Shaping a minibinder for a GmrSD N-terminal domain

How does a small helical protein hold on to a surface that mixes oily side chains with charged and polar ones? The site considered here, on a bacterial GmrSD restriction endonucleases N-terminal domain-containing protein, spreads such a mixture across strands and loops. A binder must cover the nonpolar parts while leaving polar groups either a partner or access to water.

The target sequence is: MEESFPLDLKEELSESGEKIGIEAELEEDTIQPFDPQEISIQQRNVAMDVIIRRLRQGSIQLAPSFQRKEVWNSTRKCRLIESLMLKIPLPMFYVAADEEGNWEVVDGLQRLSTIRDFIIGNKDGVRLQLKNLEFLGSKYDGKTFAAIENDINEQKLVNDIYETEMRFTVINPRDS

The starting minibinder, 64 residues long, is: LTPLERGEALYILVKHYAKNMSEKEKKKYLKKIAKSKSGKEMAEFLKKDGTPEAKKFLKELEAQ

Predicted starting complex, target first:
Amino acid sequence: MEESFPLDLKEELSESGEKIGIEAELEEDTIQPFDPQEISIQQRNVAMDVIIRRLRQGSIQLAPSFQRKEVWNSTRKCRLIESLMLKIPLPMFYVAADEEGNWEVVDGLQRLSTIRDFIIGNKDGVRLQLKNLEFLGSKYDGKTFAAIENDINEQKLVNDIYETEMRFTVINPRDS
Amino acid sequence: LTPLERGEALYILVKHYAKNMSEKEKKKYLKKIAKSKSGKEMAEFLKKDGTPEAKKFLKELEAQ
Repeated sequence: MEESFPLDLKEELSESGEKIGIEAELEEDTIQPFDPQEISIQQRNVAMDVIIRRLRQGSIQLAPSFQRKEVWNSTRKCRLIESLMLKIPLPMFYVAADEEGNWEVVDGLQRLSTIRDFIIGNKDGVRLQLKNLEFLGSKYDGKTFAAIENDINEQKLVNDIYETEMRFTVINPRDS
Repeated sequence: LTPLERGEALYILVKHYAKNMSEKEKKKYLKKIAKSKSGKEMAEFLKKDGTPEAKKFLKELEAQ
């Protein structure tokens, strides 16, 4: 179990979208994303099935990557997927919920984008191809999730991936 | 959630929104946060975290 992930990932807390629910009433040119005295914070375990459904329907909102400047290279993306395949827990995700229950990603955007690219595909429908894996490369380098899904011998891995529970902290600015 | 866990989550949220703000907007935002209960929990988290980034952010928060 990788207990060091939370510490390392605190140093990566930079990527996020905007907080929608609190500041819809901002007067002129000043945006107040949330009222600090009116938030509730929940920790939830969310199965990959649910994450994928939300990504497909747009209820997890991935901010445009060009606004952040930090985009993971393919090797870093693939090593995240390798951690998932090895059942190594991924660090906590942080999201802000709006009044409609949609989630803006506050932290973990590159990780969720990578998961989307692997399981669903990017905005062009192109799925992440695995490469440069540290441990599983002999078997999985060169493969996409589509190839793995269609392999009858990989059904357990596919099920394990979809059944993986991810740790989320959900911040509700008005749910108090 | 413990106060420290809430402070961490709030720091992550505040840092997320503040990075897209002008300096004028950031000062107004941090001033409101510094006076709140949530801002005090965030300050306690930042003190315990102790990283250079956390110390810098704490100084900005306390200057309000």

The binder's first helix lies across target Phe34, Ile41, Tyr94, Val106 and Ile171 and hydrogen bonds to target Glu104, while its second and third helices meet the target loop bearing Pro33 and Pro36. All structures and binding effects here are computational estimates, which only experiments could confirm. Each round mutates the best binder so far, called the reference.

What does Asp49Val, in the third helix, do? Predicted binding is essentially unchanged, and the mutation is dropped. Neither side chain keeps contact with the target, and although the binder moves and its Val14 leaves target Phe34, there is no clear net cost.

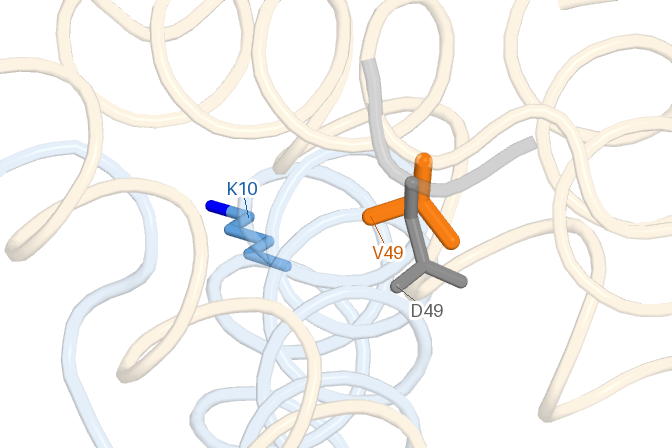
Asp49Val is shown with the old side chain in gray, the new one in orange and target Lys10 in blue. In every panel, a dashed line is a polar contact in that particular model; a bond that most other predictions lack is treated as absent in the text.

How do Glu8Asp in the first helix and Glu25Leu in the second fare? They score far below the reference and are discarded. Binder Glu8 only grazes target Tyr94 and Glu25 has no lasting partner, yet the variant cannot be placed reliably on the target. The old contacts do not explain the loss.

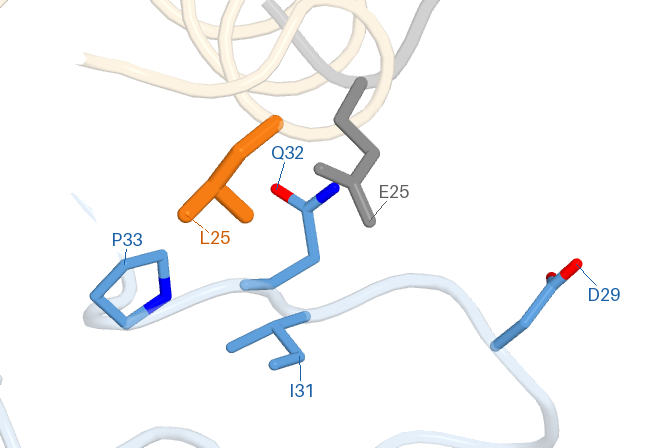
Glu25Leu is overlaid on the earlier pose, with target Asp29, Ile31, Gln32 and Pro33.

Does pairing Tyr11Trp with Ser38Ala matter? The score hardly moves, so the reference stands. Binder position 11, in the first helix, stays off the target. In the third helix, alanine gives up serine's hydrogen bond to the backbone of target Pro36, which suggests that this bond is dispensable.

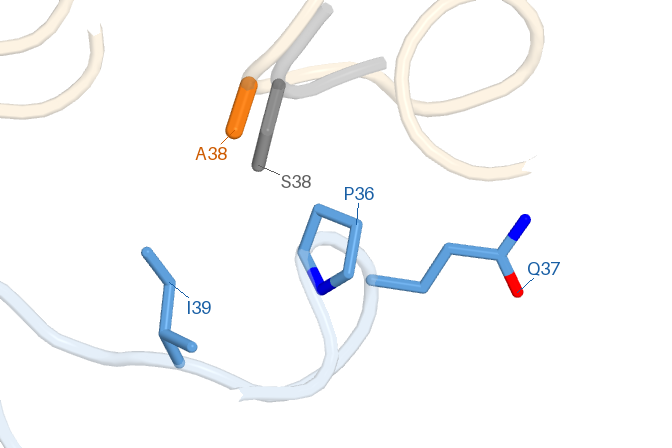
Ser38Ala appears beside target Pro36, Gln37 and Ile39.

What follows from Leu1Val, Ser36Ala and Phe45Ile together? Predicted binding is much weaker, and none is kept. In the reference, the binder's loop residues Leu1 and Ser36 rest on target Ile41 and Gln43 and on target Pro36, respectively, while Phe45 in its third helix has no regular partner. The variant has no dependable pose. Either lost contact or disturbed packing within the binder could be responsible.

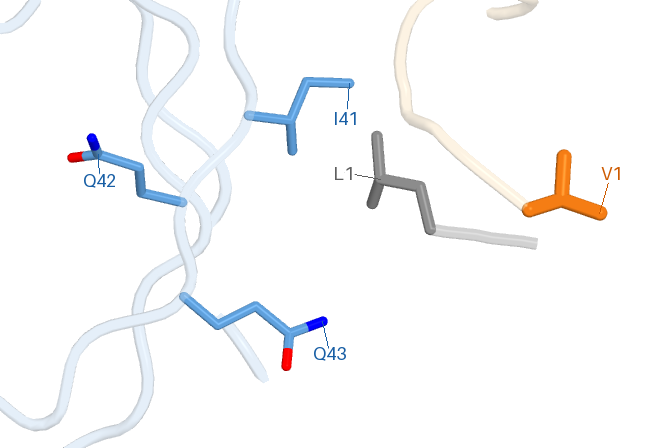
Leu1Val is drawn with target Ile41, Gln42 and Gln43.

What about Val14Pro and Lys15His in the first helix, with Lys32Gln in the second? The predicted effect is negative, so the reference remains. Binder Val14 normally meets target Phe34, and binder Lys32 meets target Pro36, but the variant's placement is uncertain. Proline lacks the backbone hydrogen that a helix uses, making it a plausible but unproven cause.

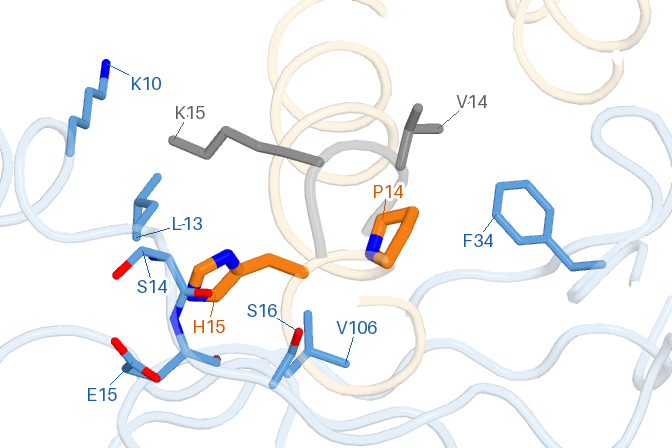
Val14Pro and Lys15His are overlaid on the earlier pose, with target residues including Phe34 and Val106.

How does Ser38His compare? It scores about level with the reference and is set aside. Histidine trades the hydrogen bond to the backbone of target Pro36 for packing against target Ile39. This binder position seems to accept quite different side chains.

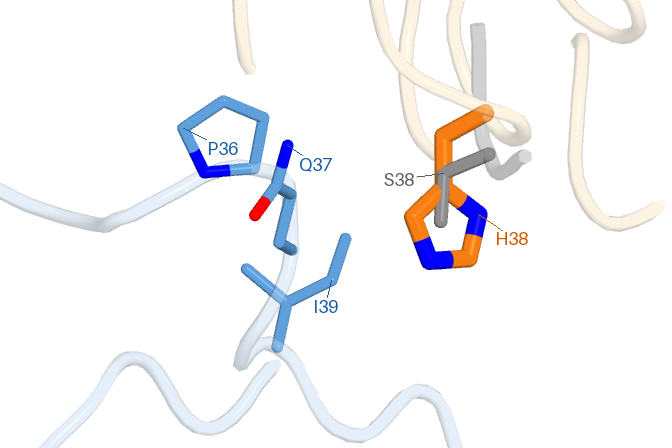
Ser38His is shown with target Pro36, Gln37 and Ile39.

What happens with His16Tyr, in the first helix? Predicted binding is stronger, and this becomes the reference. Tyrosine retains histidine's hydrogen bond to target Glu104 and its contact with target Val106, and also lies against Glu104. A larger ring with a polar tip probably suits this boundary between oily and charged surface. The gain comes even though binder Tyr17 loses its own bond to that glutamate and binder Ser36 leaves target Pro36.

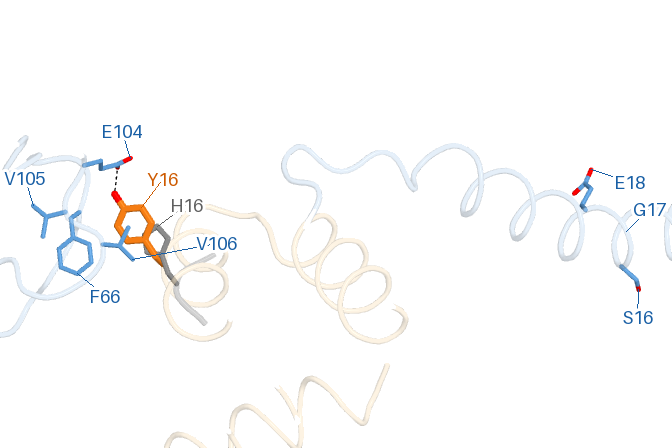
His16Tyr appears with target residues including Glu104, Val105 and Val106.

Where do Lys28Tyr, Ile33Leu and Lys37Met lead? The variant is expected to be a much weaker binder and is rejected. Beforehand, Ile33 in the binder's second helix sits against target Pro36, its Lys37 brushes target Gln37, and its Lys28 has no consistent contact. Afterward no convincing pose emerges, so the loss cannot be traced to one mutation.

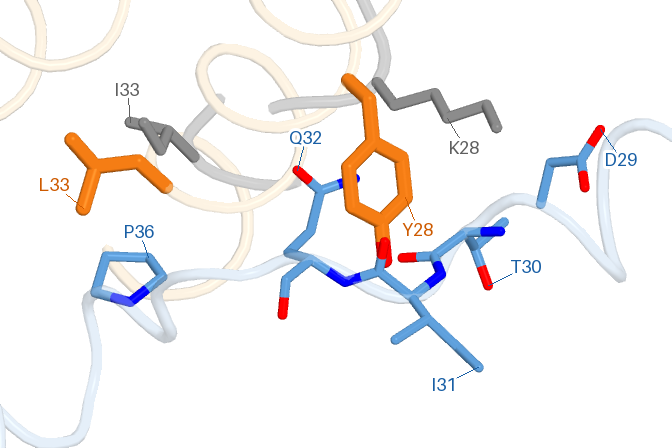
Lys28Tyr and Ile33Leu are overlaid on the earlier pose, with target Asp29 through Gln32 and Pro36.

Do Ala9Val and Lys28Arg make a difference? The predicted effect is neutral, and neither is retained. In the first helix, valine extends alanine's contact with target Ile41 to target Thr169 and Ile171, while binder position 28 remains disengaged. Touching more of the target does not necessarily improve a prediction.

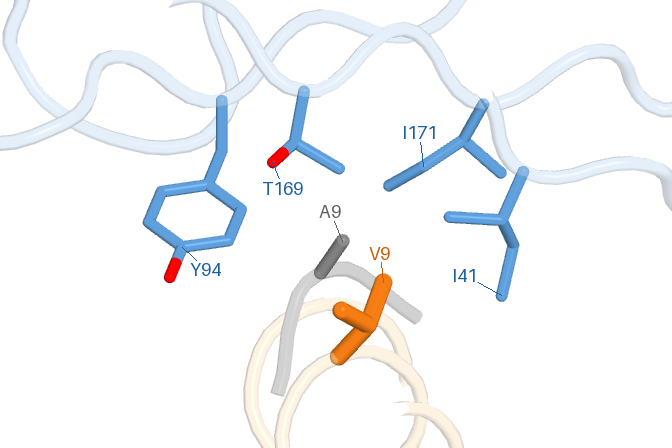
Ala9Val is drawn among target Ile41, Tyr94, Thr169 and Ile171.

And Thr2Ser with Glu5Gln, near the binder's amino terminus? Predicted binding stays about the same, and the reference is unchanged. Binder position 2 stays clear of the target and position 5 only skims target Gln43, so these mild mutations seem to have little to act on.

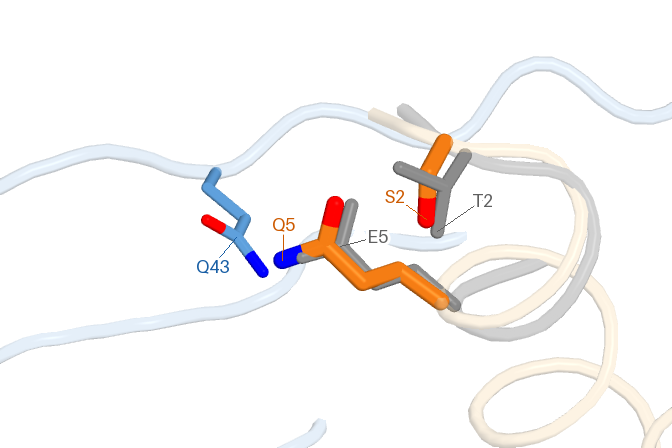
Thr2Ser and Glu5Gln are shown with target Gln43.

What comes of Leu13Met in the first helix and Lys48Phe in the third? The pair is expected to enhance affinity, and both are carried forward. Leucine touches target Phe34 and Ile171, whereas the longer, more flexible methionine also reaches target Ala96 and Val106. Binder Lys32 gains a salt bridge to target Asp35 too. Since binder Phe48 finds no partner, methionine is the likelier contributor, though it is not tested alone.

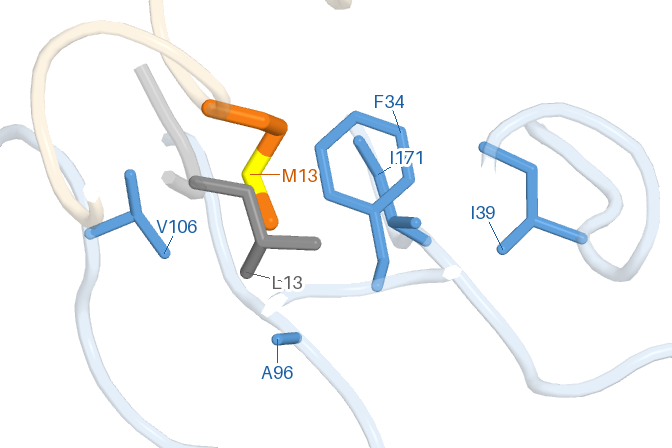
Leu13Met appears among target Phe34, Ile39, Ala96, Val106 and Ile171.

How does the design respond to Glu8Pro and Lys32Arg? It scores below the reference, and both are dropped. Arginine keeps the positive charge but loses the salt bridge, only brushing target Asp35 and Pro36. Proline grazes target Tyr94 as glutamate does, but may strain the first helix. Either could contribute.

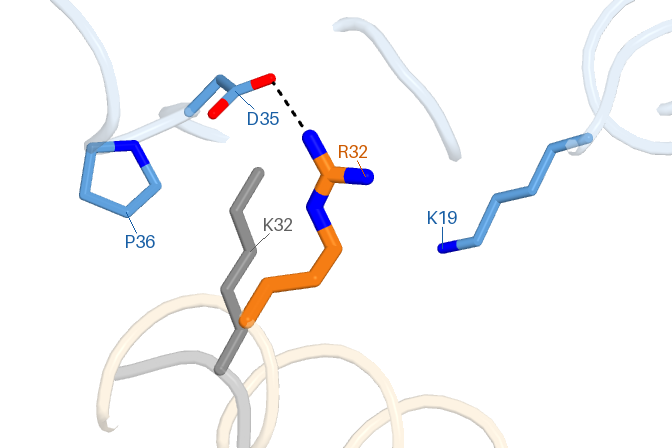
Lys32Arg is drawn with target Lys19, Asp35 and Pro36.

What do Ala9Ser and Val14Glu do in the first helix? The predicted effect is strongly negative, so neither survives. Serine holds on to target Ile41 but loses target Tyr94, and glutamate abandons valine's contact with target Phe34. Binder Ser38 also stops packing against target Pro36. Polar groups are costly to remove from water, and this oily surface probably offers little in return.

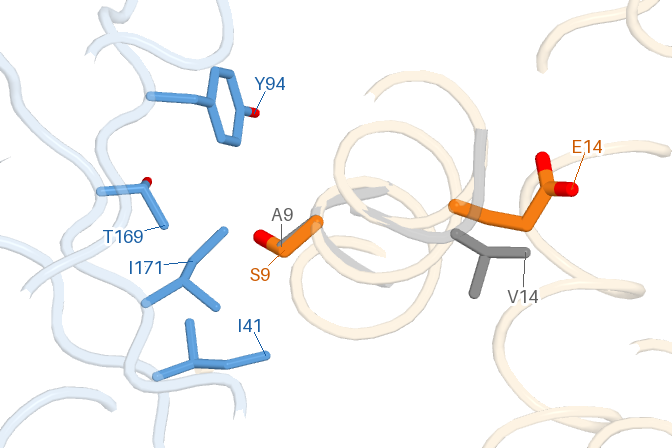
Ala9Ser and Val14Glu are shown with the old binder overlaid on the new pose, beside target Ile41, Tyr94, Thr169 and Ile171.

How about Glu5Ile and Leu10Ile in the same helix? They score above the reference and join it. Binder position 5 still only skims target Gln43, while position 10 keeps target Ile39 and Ile41 but loses Phe34. The contacts offer no clear reason for the gain. The salt bridge to target Asp35 disappears as well, so it is apparently not essential.

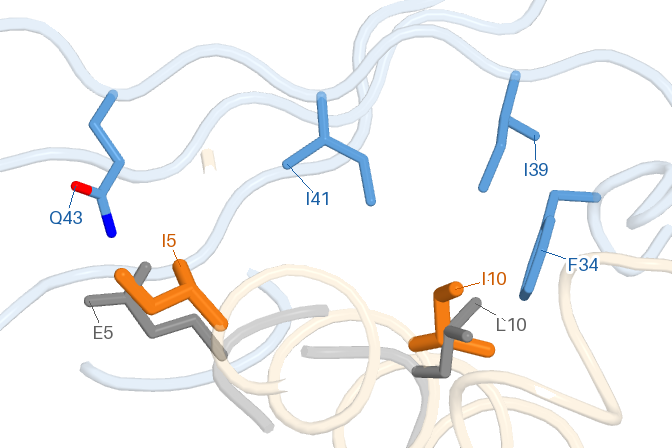
Glu5Ile and Leu10Ile appear with target Phe34, Ile39, Ile41 and Gln43.

What is the effect of Arg6Tyr, early in the first helix? It is expected to reduce affinity, so arginine stays. Tyrosine preserves contact with target Ile41 and adds a hydrogen bond to the backbone of target Ile39. As the binder shifts, however, its Ile10 leaves target Ile39, and its Tyr17 loses the bond to target Glu104 that the reference has regained. These losses may outweigh the new bond.

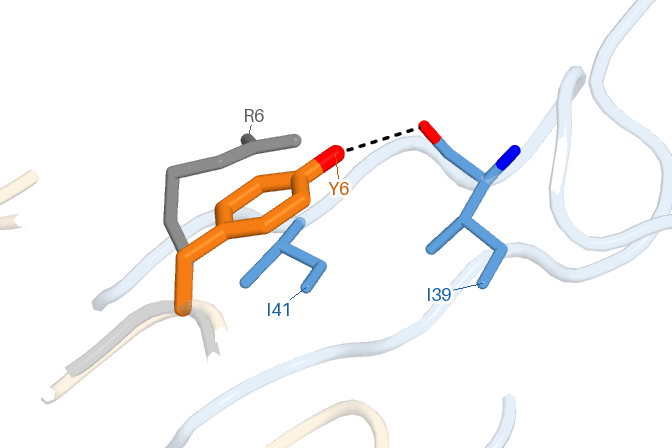
Arg6Tyr is shown with the old binder overlaid on the new pose, beside target Ile39 and Ile41.

What if Lys19Glu, Glu25Gln and Tyr29Leu come together? The variant is expected to be a stronger binder and becomes the reference. In the second helix, position 29 switches from target Pro33 to Phe34, which binder Ile33 now also meets. Binder Met13 takes over contact with target Ile39 from binder Ile10. The new glutamate has no partner and the glutamine just reaches target Asp29, so better enclosure of target Phe34 is a reasonable guess at the combined effect.

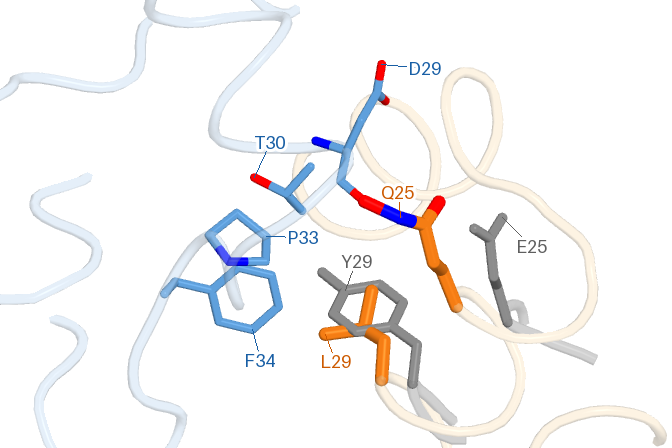
Glu25Gln and Tyr29Leu are drawn with target Asp29, Thr30, Pro33 and Phe34.

What does Ala18Phe do, late in the first helix? The predicted effect is positive, and it is kept. Alanine makes no lasting contact, and the ring only grazes target Phe34. Meanwhile binder Leu29 replaces binder Lys32 against target Gln32, and binder Ser38 loses its packing on target Pro36. The benefit may come indirectly from reseating the binder, but the contacts leave this open.

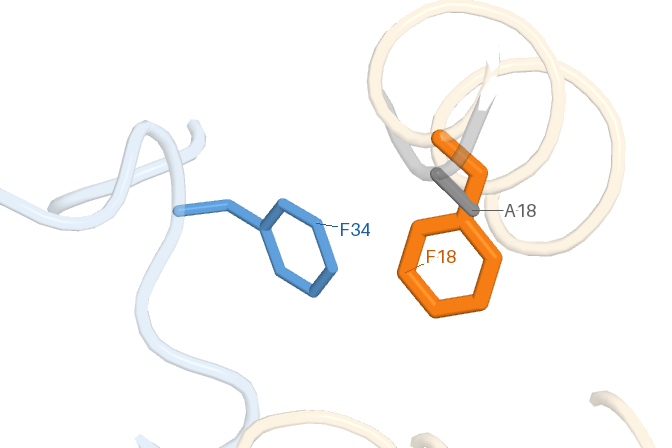
Ala18Phe is shown with the old binder overlaid on the new pose, beside target Phe34.

The best design overall carries Glu5Ile, Leu10Ile, Leu13Met, His16Tyr, Ala18Phe, Lys19Glu, Glu25Gln, Tyr29Leu and Lys48Phe. Its predicted binding is far stronger than the starting design's, and its interface is modelled with confidence.

Its sequence is: LTPLIRGEAIYIMVKYYFENMSEKQKKKLLKKIAKSKSGKEMAEFLKFDGTPEAKKFLKELEAQ

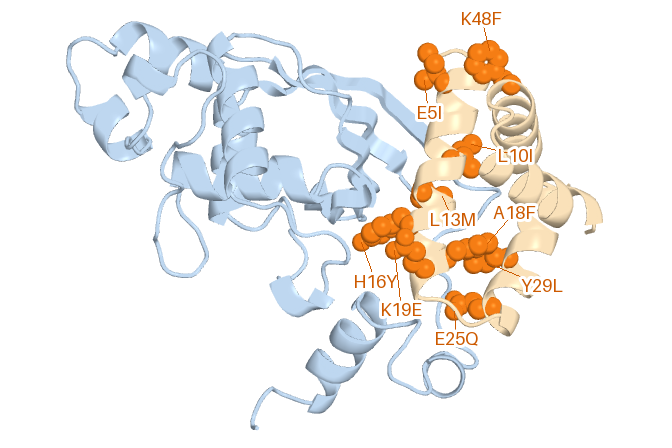
The final complex has the target in pale blue and the binder in pale orange, with mutated side chains as orange spheres.

What, then, does this target want? The predictions favor a nonpolar face on the binder's first helix, where Ala9, Ile10, Ile12, Met13 and Val14 cover target Phe34, Ile39, Ile41, Tyr94 and Ile171. Alanine suffices at position 9, while a long, flexible side chain appears to suit position 13. Binder Leu1 and Arg6 add cover over target Ile41, and tyrosines at binder positions 16 and 17 combine ring packing with hydrogen bonds to target Glu104. From the binder's second helix, aliphatic Leu29 and Ile33 close around target Phe34.

The predictions disfavor tyrosine at binder position 6, polar residues at positions 9 and 14 together, and the combinations that put proline in the first helix. They favor preserving the nonpolar face as a whole over securing any single hydrogen bond or salt bridge at its edge.